User: The target is a metal-sensitive transcriptional regulator from the TACK group of archaea, or possibly one domain of it. Where does this minibinder sit on it?

Target: MTHHKLPEVEKRLAMIEGHIKGIRKMIADGKKYPEIVHQITAVRASLDGAMGLIIEDLVEGVSQAPHGKRKQATAELKDSLSTIL

Starting binder: MFRRLLRKVKSLERKAIALLAEASKGSSDKNEIVQTLARVAIPFIKKLIKEVEYGIKTGGSRAEFDKANRKYKFLVHLFSLTQEQAN

Predicted structure:
Amino acid sequence: MTHHKLPEVEKRLAMIEGHIKGIRKMIADGKKYPEIVHQITAVRASLDGAMGLIIEDLVEGVSQAPHGKRKQATAELKDSLSTIL
Amino acid sequence: MFRRLLRKVKSLERKAIALLAEASKGSSDKNEIVQTLARVAIPFIKKLIKEVEYGIKTGGSRAEFDKANRKYKFLVHLFSLTQEQAN
Repeated sequence: MTHHKLPEVEKRLAMIEGHIKGIRKMIADGKKYPEIVHQITAVRASLDGAMGLIIEDLVEGVSQAPHGKRKQATAELKDSLSTIL
Repeated sequence: MFRRLLRKVKSLERKAIALLAEASKGSSDKNEIVQTLARVAIPFIKKLIKEVEYGIKTGGSRAEFDKANRKYKFLVHLFSLTQEQAN
């Protein structure tokens, strides 16, 4: 199993954490719901991006897996896609 | 909305099937990673087609359309990422 994208995933999650903190500040500052909804939607898109990187690593892991381990790697990829989709 | 999305998802299915078919012809230039994604993704694409068809049949809500459209965009994004990484 490869983890080549883990550092980038971690960086993206850190950015998302900061974005969420910003949304909490908007709520505290009395921003209107449409503005908050737009920002939450952007956070969801960012999370999709992070998940895309994880799936890319899983796909690479399947193609590089020894034949004896390809079945398990494929199951992990399918499980992840089933959760997302 | 739903009919345009259906055409897009069906186009994605055809592309995924074509990618897998090219691999079986022994094209060593094709990225095994992209072909692996195509193989695993096709059942999910077929499921999404049925979801969009149901939306057409039932006059699905904007929320149902947005959910299906997000799945489509995620699938397109995956193929784009894996094709950029292709050797």

Advisor: On a mostly helical surface. The binder's second helix lays Thr36, Leu37, Val40 and Phe44 along target Val59, Val62 and the stretch from Leu77 to Leu85. Its third helix brings Phe74, Leu75, Leu78 and Leu81 against a patch that includes target Met51, Gly52, Ile55, Ile84 and Leu85. Every structure and outcome here is computed, not measured.

User: What happens with binder Glu32 to Phe, Ile33 to Ala and Leu37 to Phe?

Advisor: Predicted binding is weaker. Phe32 rests against target Arg70 but cannot form glutamate's salt bridge, and little Ala33 loses the packing on target Glu60. Phe37 still meets target Val59, while several other contacts lapse. The start remains the working design.

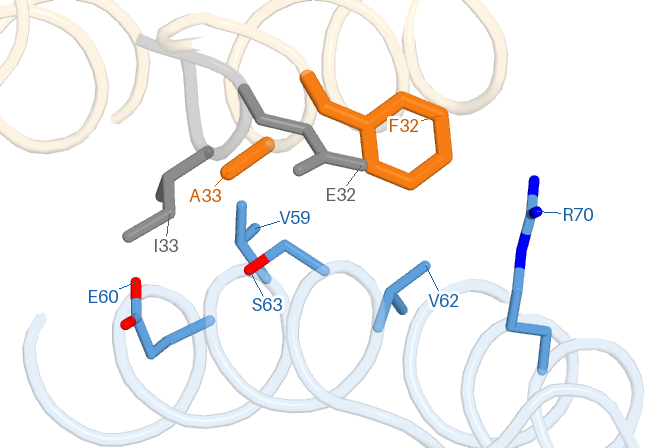
Glu32 to Phe and Ile33 to Ala near target Val59, Glu60, Ser63 and Arg70, with old side chains gray, new ones orange and target residues blue. Only one of the repeated predictions is pictured each time, with dashes for its possible hydrogen bonds; the text goes by what most predictions agree on, which may be fewer bonds.

User: How about Arg70 to Asp, Lys71 to Arg and Leu78 to Lys?

Advisor: Computed binding goes down sharply, and no reliable pose emerges. Asp70 would remove a like-charge pairing with target Arg44, but Lys78 puts a charge where leucine covered target Gly52 and Ile55, which may be costly.

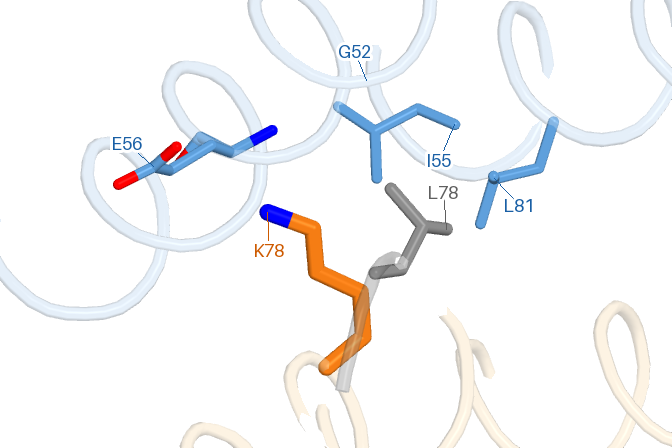
Leu78 to Lys beside target Gly52, Ile55 and Glu56.

User: And Leu37 to Tyr, Lys71 to Leu and Leu78 to Met?

Advisor: This mutant is expected to be a much weaker binder. The original side chains touched target Val59, Leu85 and the Gly52 patch, respectively. With the new placement uncertain, no single swap can be blamed.

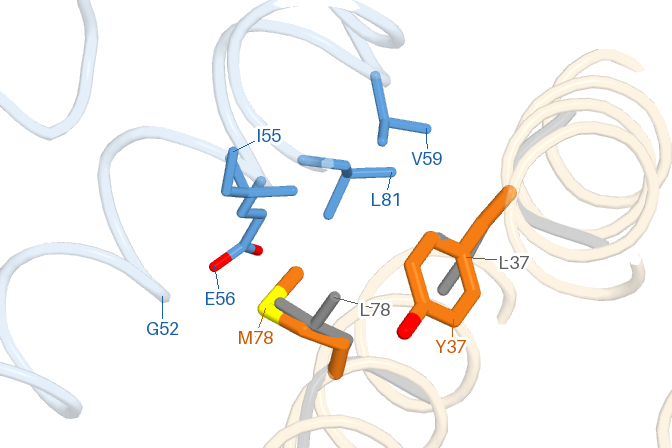
Leu78 to Met and Leu37 to Tyr near target Gly52, Ile55 and Val59.

User: Suppose we take Glu32 to Arg, Arg70 to His and Phe74 to Leu.

Advisor: Computed binding goes down. Binder His70 gains a hydrogen bond to target Asp48, but Arg32 forfeits the salt bridge with target Arg70. Leu74 touches target Asp48 and Ile84 while leaving Met51, Gly52 and Ile55, so it probably covers this patch less well than a ring.

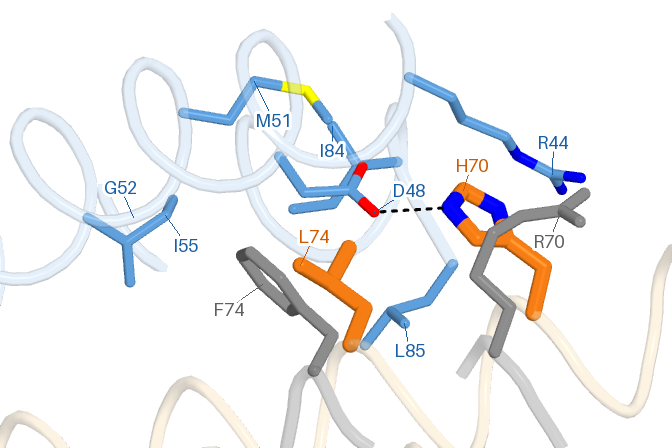
Phe74 to Leu and Arg70 to His near target Arg44, Asp48, Met51 and Ile84.

User: What about Ile17 to Lys, Glu32 to Gln and Phe74 to His?

Advisor: Predicted binding is far weaker, with no dependable pose. Gln32 lacks the charge that paired with target Arg70, and His74 brings a more polar ring to the Met51 patch. Ile17 had no lasting target contact, though lysine there could disturb the binder's fold. The cause is unresolved.

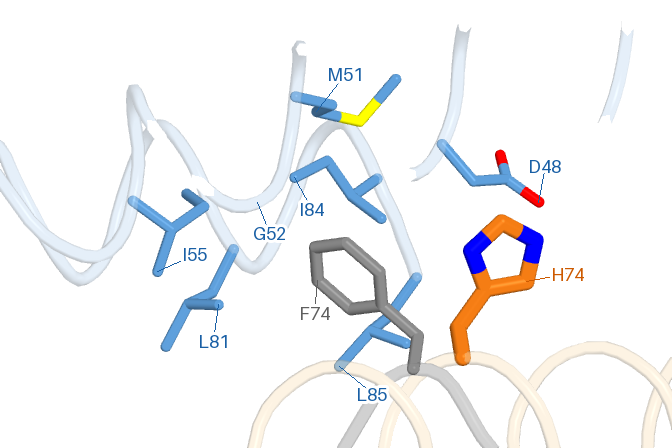
Phe74 to His among target Asp48, Met51, Ile55 and Ile84.

User: How do Ile33 to Met, Phe44 to Leu and Leu75 to Phe fare?

Advisor: They give what is expected to be a weaker binder. Met33 adds target Val59 and Phe75 keeps target Leu85. Leu44, however, holds only target Leu81 and Leu85, losing Lys78 and Ser82, which suggests the broader ring fits better. Binder Phe74 also slips off target Ile55.

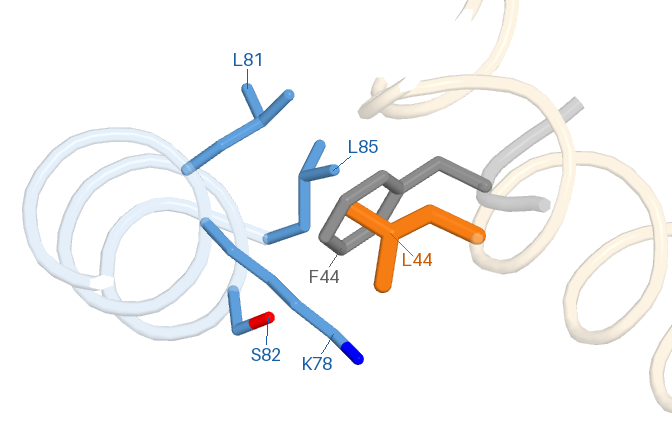
Phe44 to Leu facing target Lys78, Leu81, Ser82 and Leu85.

User: What of Glu32 to Thr, Ile33 to Lys and Gln85 to Lys?

Advisor: Predicted binding is stronger, and this becomes the working design. Lys33 forms a salt bridge with target Glu56 and lies along Val59 and Glu60. A long chain with a positive tip plausibly suits that mix of greasy and acidic surface. Neither Thr32 nor Lys85 holds a steady contact, so the old bridge to target Arg70 appears dispensable.

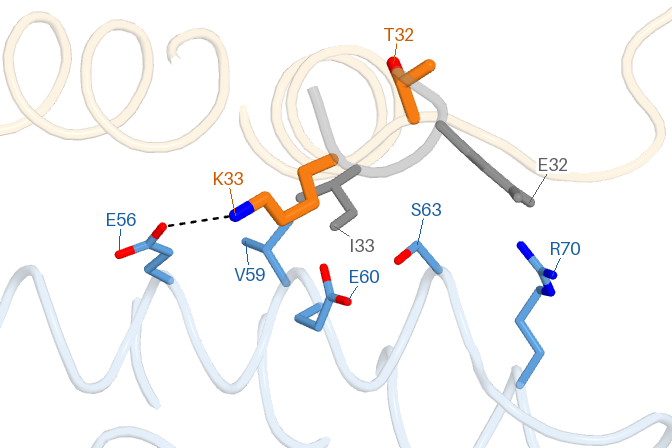
Ile33 to Lys and Glu32 to Thr near target Glu56, Val59, Glu60 and Arg70.

User: From there, what do Ser27 to Lys, Asn31 to Ser and Phe74 to His do?

Advisor: Computed binding drops steeply. His74 keeps target Asp48 and Ile84 but loses Met51 and Gly52, while Lys27 and Ser31 make no lasting contact. Binder Thr36 gains a hydrogen bond to target Ser63, and binder Arg70 comes off target Arg44. Thinner coverage at 74 may contribute.

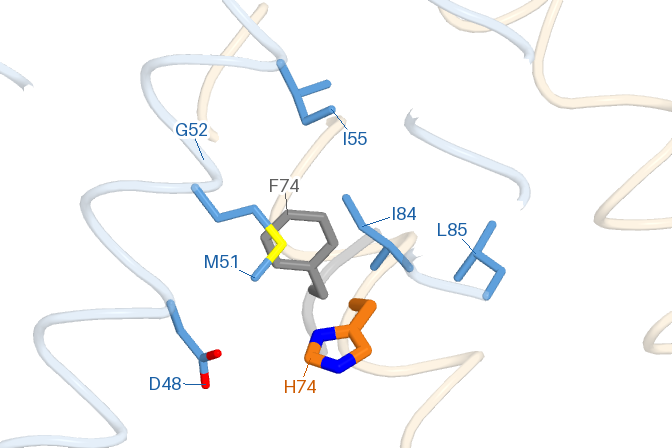
Phe74 to His beside target Asp48, Met51, Gly52 and Ile84.

User: And Val40 to Phe, Lys47 to Glu and Leu78 to Arg?

Advisor: Predicted binding is much weaker, and the pose is uncertain. Phenylalanine may crowd the spot where valine met target Leu77 and Lys78, and arginine brings charge to the leucine's place against target Ile55. Lys47 only grazed target Leu85.

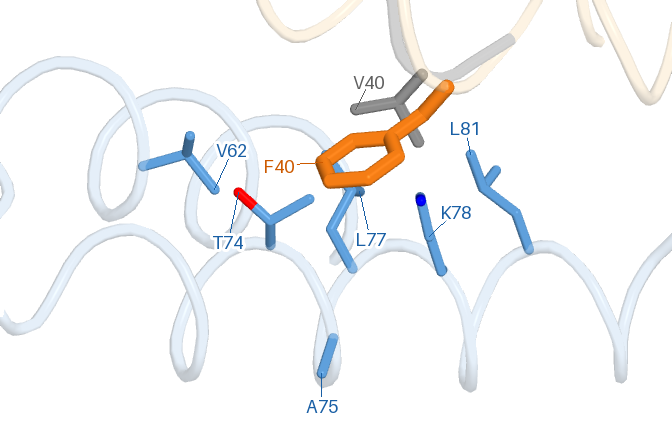
Val40 to Phe, laid onto the earlier design's pose, near target Val62, Leu77 and Lys78.

User: What if Arg70 goes to Met, Phe74 to Ile and Leu78 to Met?

Advisor: Expect a far weaker binder, with no convincing placement. These residues lay against target Arg44, the Met51 patch and Ile55, respectively. All the replacements are hydrophobic, so greasiness alone seems insufficient, and shape probably matters.

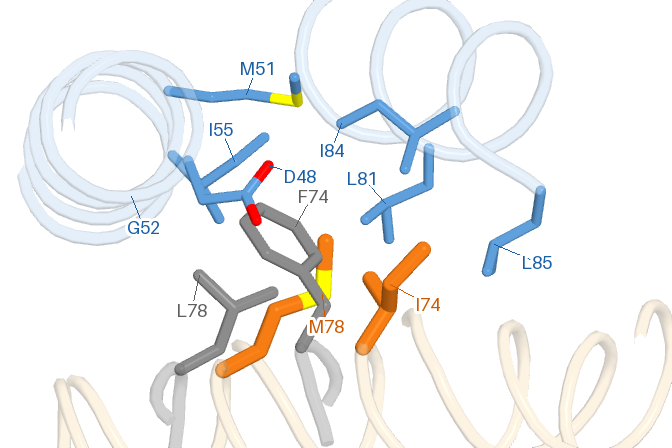
Phe74 to Ile and Leu78 to Met near target Met51, Gly52, Ile55 and Ile84.

User: How about Val40 to Ala, Phe74 to Leu and Leu81 to Asn?

Advisor: Computed binding goes down. Ala40 keeps target Leu77 but loses Lys78, Leu74 retains only target Ile84, and Asn81 leaves target Gly52 to brush Glu56. Binder Lys33 switches its salt bridge from target Glu56 to Glu60. Reduced packing is the likely cost.

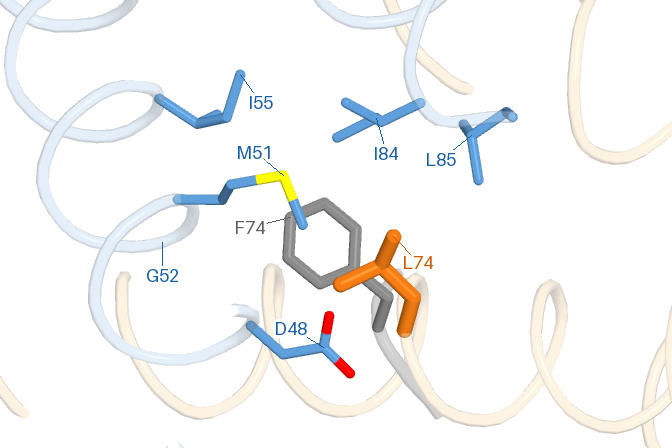
Phe74 to Leu near target Asp48, Met51 and Ile84.

User: What comes of Asn31 to Ala, Lys33 to Ile and Phe74 to His?

Advisor: This is expected to be a stronger binder, and it takes over as the working design. The pose shifts. His74 packs against target Asp48, Met51, Ile55 and Ile84, Ile33 meets target Ser63 with the Glu56 bridge gone, and Ala31 has no steady contact. Binder Thr36 moves to target Thr74, Leu37 gains target Val62, and His77 reaches target Gly52. His74 also appeared in mutants with much weaker predicted binding, so its value probably depends on the accompanying residues and pose.

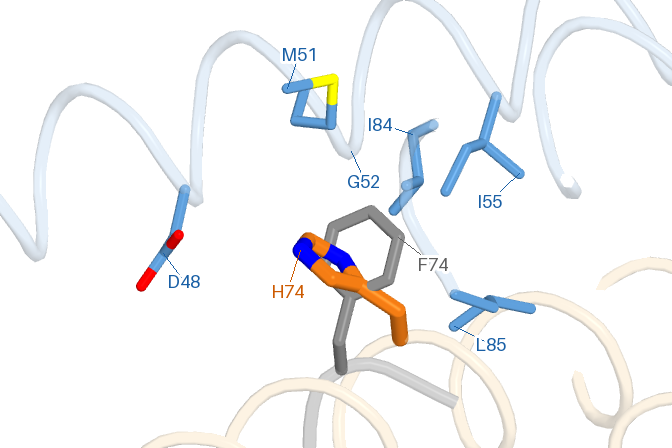
Phe74 to His against target Asp48, Met51, Ile55 and Ile84.

User: What about tyrosines: Ile33 to Tyr, Leu37 to Tyr and Leu81 to Tyr?

Advisor: Predicted binding is far weaker. Tyr33 adds target Val59 and Tyr81 hydrogen-bonds to target Glu60, but Tyr81 abandons target Ile55 and Val59, and Tyr37 loses leucine's hold on Val59 and Val62. New polar contacts apparently cannot repay that lost hydrophobic packing.

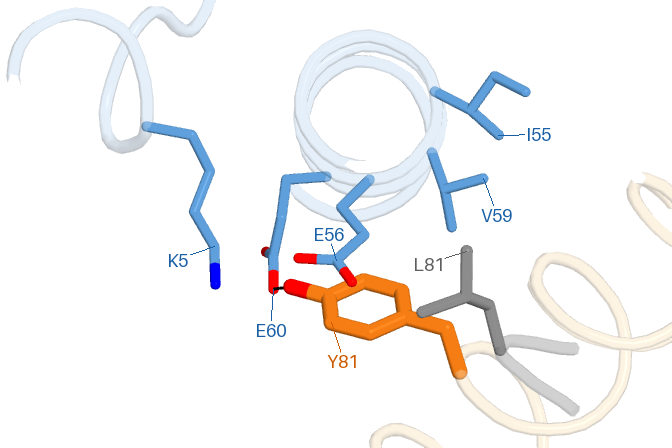
Leu81 to Tyr near target Ile55, Glu56, Val59 and Glu60.

User: And Asp29 to Glu, Lys71 to Glu and His74 to Lys?

Advisor: Computed binding falls a long way, leaving no trustworthy pose. Asp29 paired with target Arg70, and Lys71 hydrogen-bonded to the backbone of target Leu85. Glutamate there may be repelled by the target's terminal carboxylate, while Lys74 puts a charge on a largely nonpolar patch.

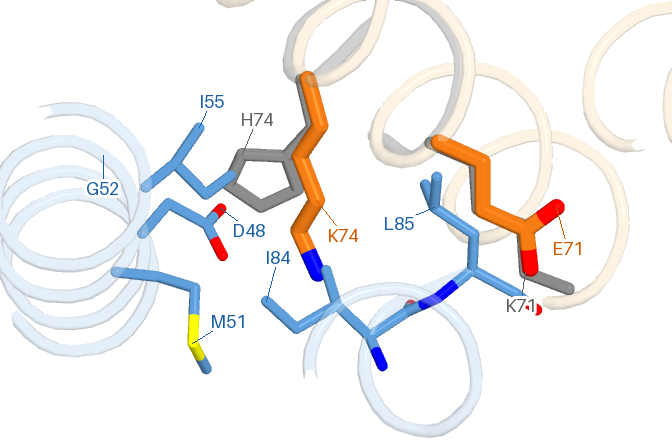
His74 to Lys and Lys71 to Glu, laid onto the earlier design's pose, near target Met51, Ile84 and Leu85.

User: How do Asp29 to Asn, Leu37 to Ile and His77 to Glu turn out?

Advisor: The mutant is expected to be a much weaker binder, and its placement is unclear. Asn29 cannot make the salt bridge with target Arg70, and Glu77 cannot donate histidine's hydrogen bond to the target's Gly52 backbone. Ile37 alters the shape facing target Val59 and Val62. Any of these could matter.

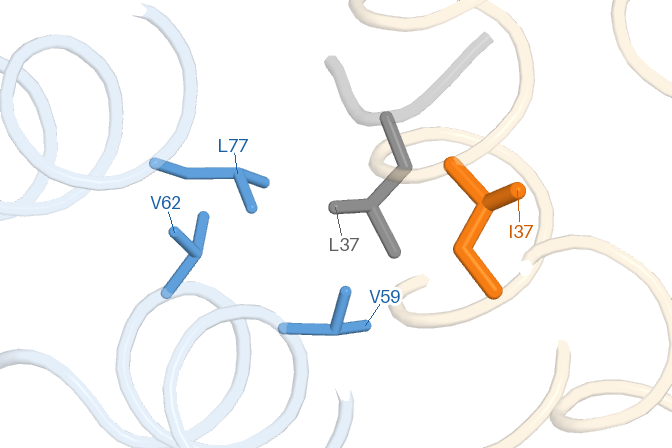
Leu37 to Ile beside target Val59, Val62 and Leu77.

User: What about Val9 to Ala, Pro43 to Ala and Tyr72 to Phe?

Advisor: Predicted binding is about the same. None of these positions steadily touches the target before or after, which probably explains the tolerance. Binder Ile33 picks up target Arg70, but the swaps are not carried forward.

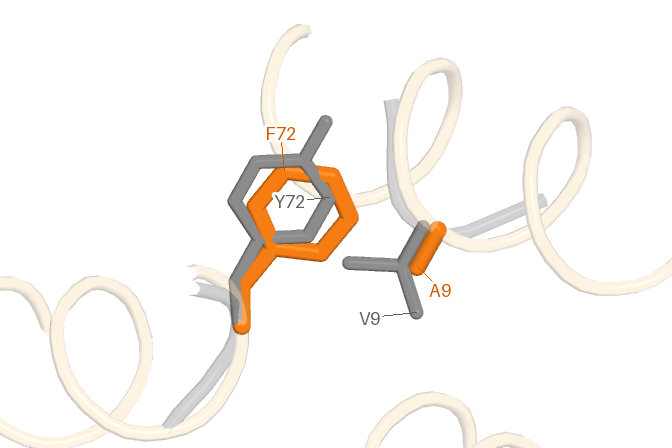
Val9 to Ala and Tyr72 to Phe, with no target residue close enough to draw.

User: And Thr36 to Phe, Phe44 to Tyr and Lys85 to Thr?

Advisor: Computed binding goes down heavily, with no credible pose. Phe36 adds bulk where threonine met target Thr74, and Tyr44 brings a hydroxyl toward target Leu81 and Leu85. Thr85 cannot keep the salt bridge that lysine makes with target Glu60 in the working design. Their separate effects are unknown.

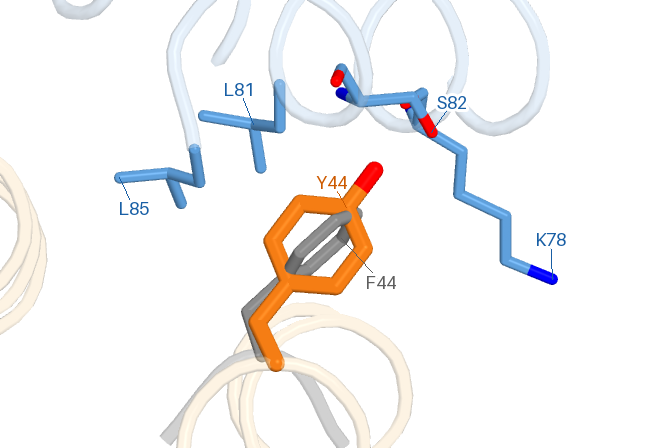
Phe44 to Tyr, laid onto the earlier design's pose, near target Leu81, Ser82 and Leu85.

User: What happens with Thr32 to Lys, Lys50 to Arg and His74 to Phe?

Advisor: Predicted binding is much weaker. The pose shifts, with Phe74 trading target Asp48 for Gly52. Binder Thr36 returns to target Val59 and Val62, while Ile33 loses target Ser63 and Leu37 loses Val62. Lys32 only skims target Ser63, and Arg50 has no stable contact. His74 may help hold the working design's pose, though its effect is not isolated.

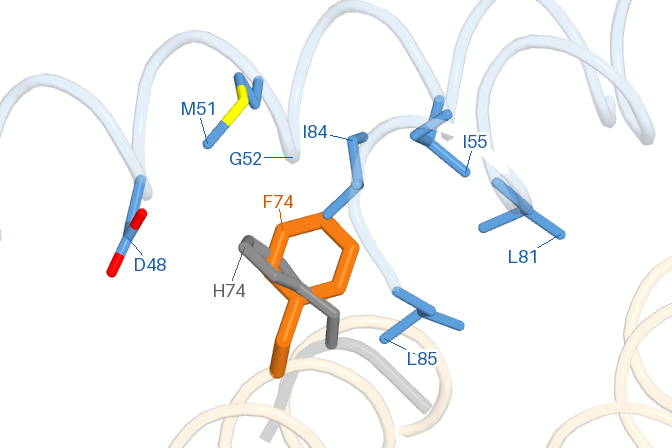
His74 to Phe among target Asp48, Met51, Gly52, Ile55 and Ile84.

User: Which design comes out best overall?

Advisor: The one carrying Asn31 to Ala, Glu32 to Thr, Phe74 to His and Gln85 to Lys, with Ile33 restored. Its predicted binding is far stronger than the start's, and its modelled interface is confident.

Final binder: MFRRLLRKVKSLERKAIALLAEASKGSSDKATIVQTLARVAIPFIKKLIKEVEYGIKTGGSRAEFDKANRKYKHLVHLFSLTQEKAN

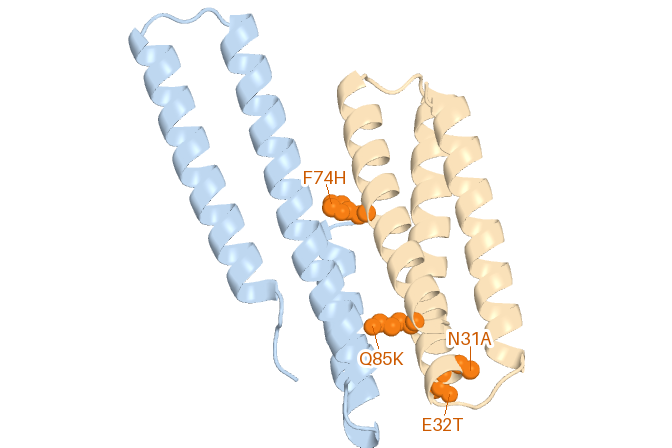
The whole final complex, with the target pale blue, the binder pale orange and side chains that differ from the start as orange spheres.

User: So what does this target want from a binder?

Advisor: The predictions favor well-fitted hydrophobic side chains down the middle: binder Leu37 on target Val59 and Val62, compact Val40 on target Leu77 and Lys78, and Phe44 on target Leu81, Ser82 and Leu85. Binder Leu75 also covers target Leu85, and binder Leu81 covers target Ile55 and Val59. Position 74 appears to want a ring against target Met51, Ile55 and Ile84, with histidine favored only in the right company.

Around that core, they favor binder Asp29 paired with target Arg70, Lys85 paired with target Glu60, and Lys71 and His77 donating hydrogen bonds to the target backbone at Leu85 and Gly52.

They argue against larger aromatics at binder positions 36, 37, 40 and 81, a smaller side chain at 44, non-ring residues at 74, replacing Leu78, and stripping out those polar partners. Because the swaps come in groups, each position's preference remains an inference.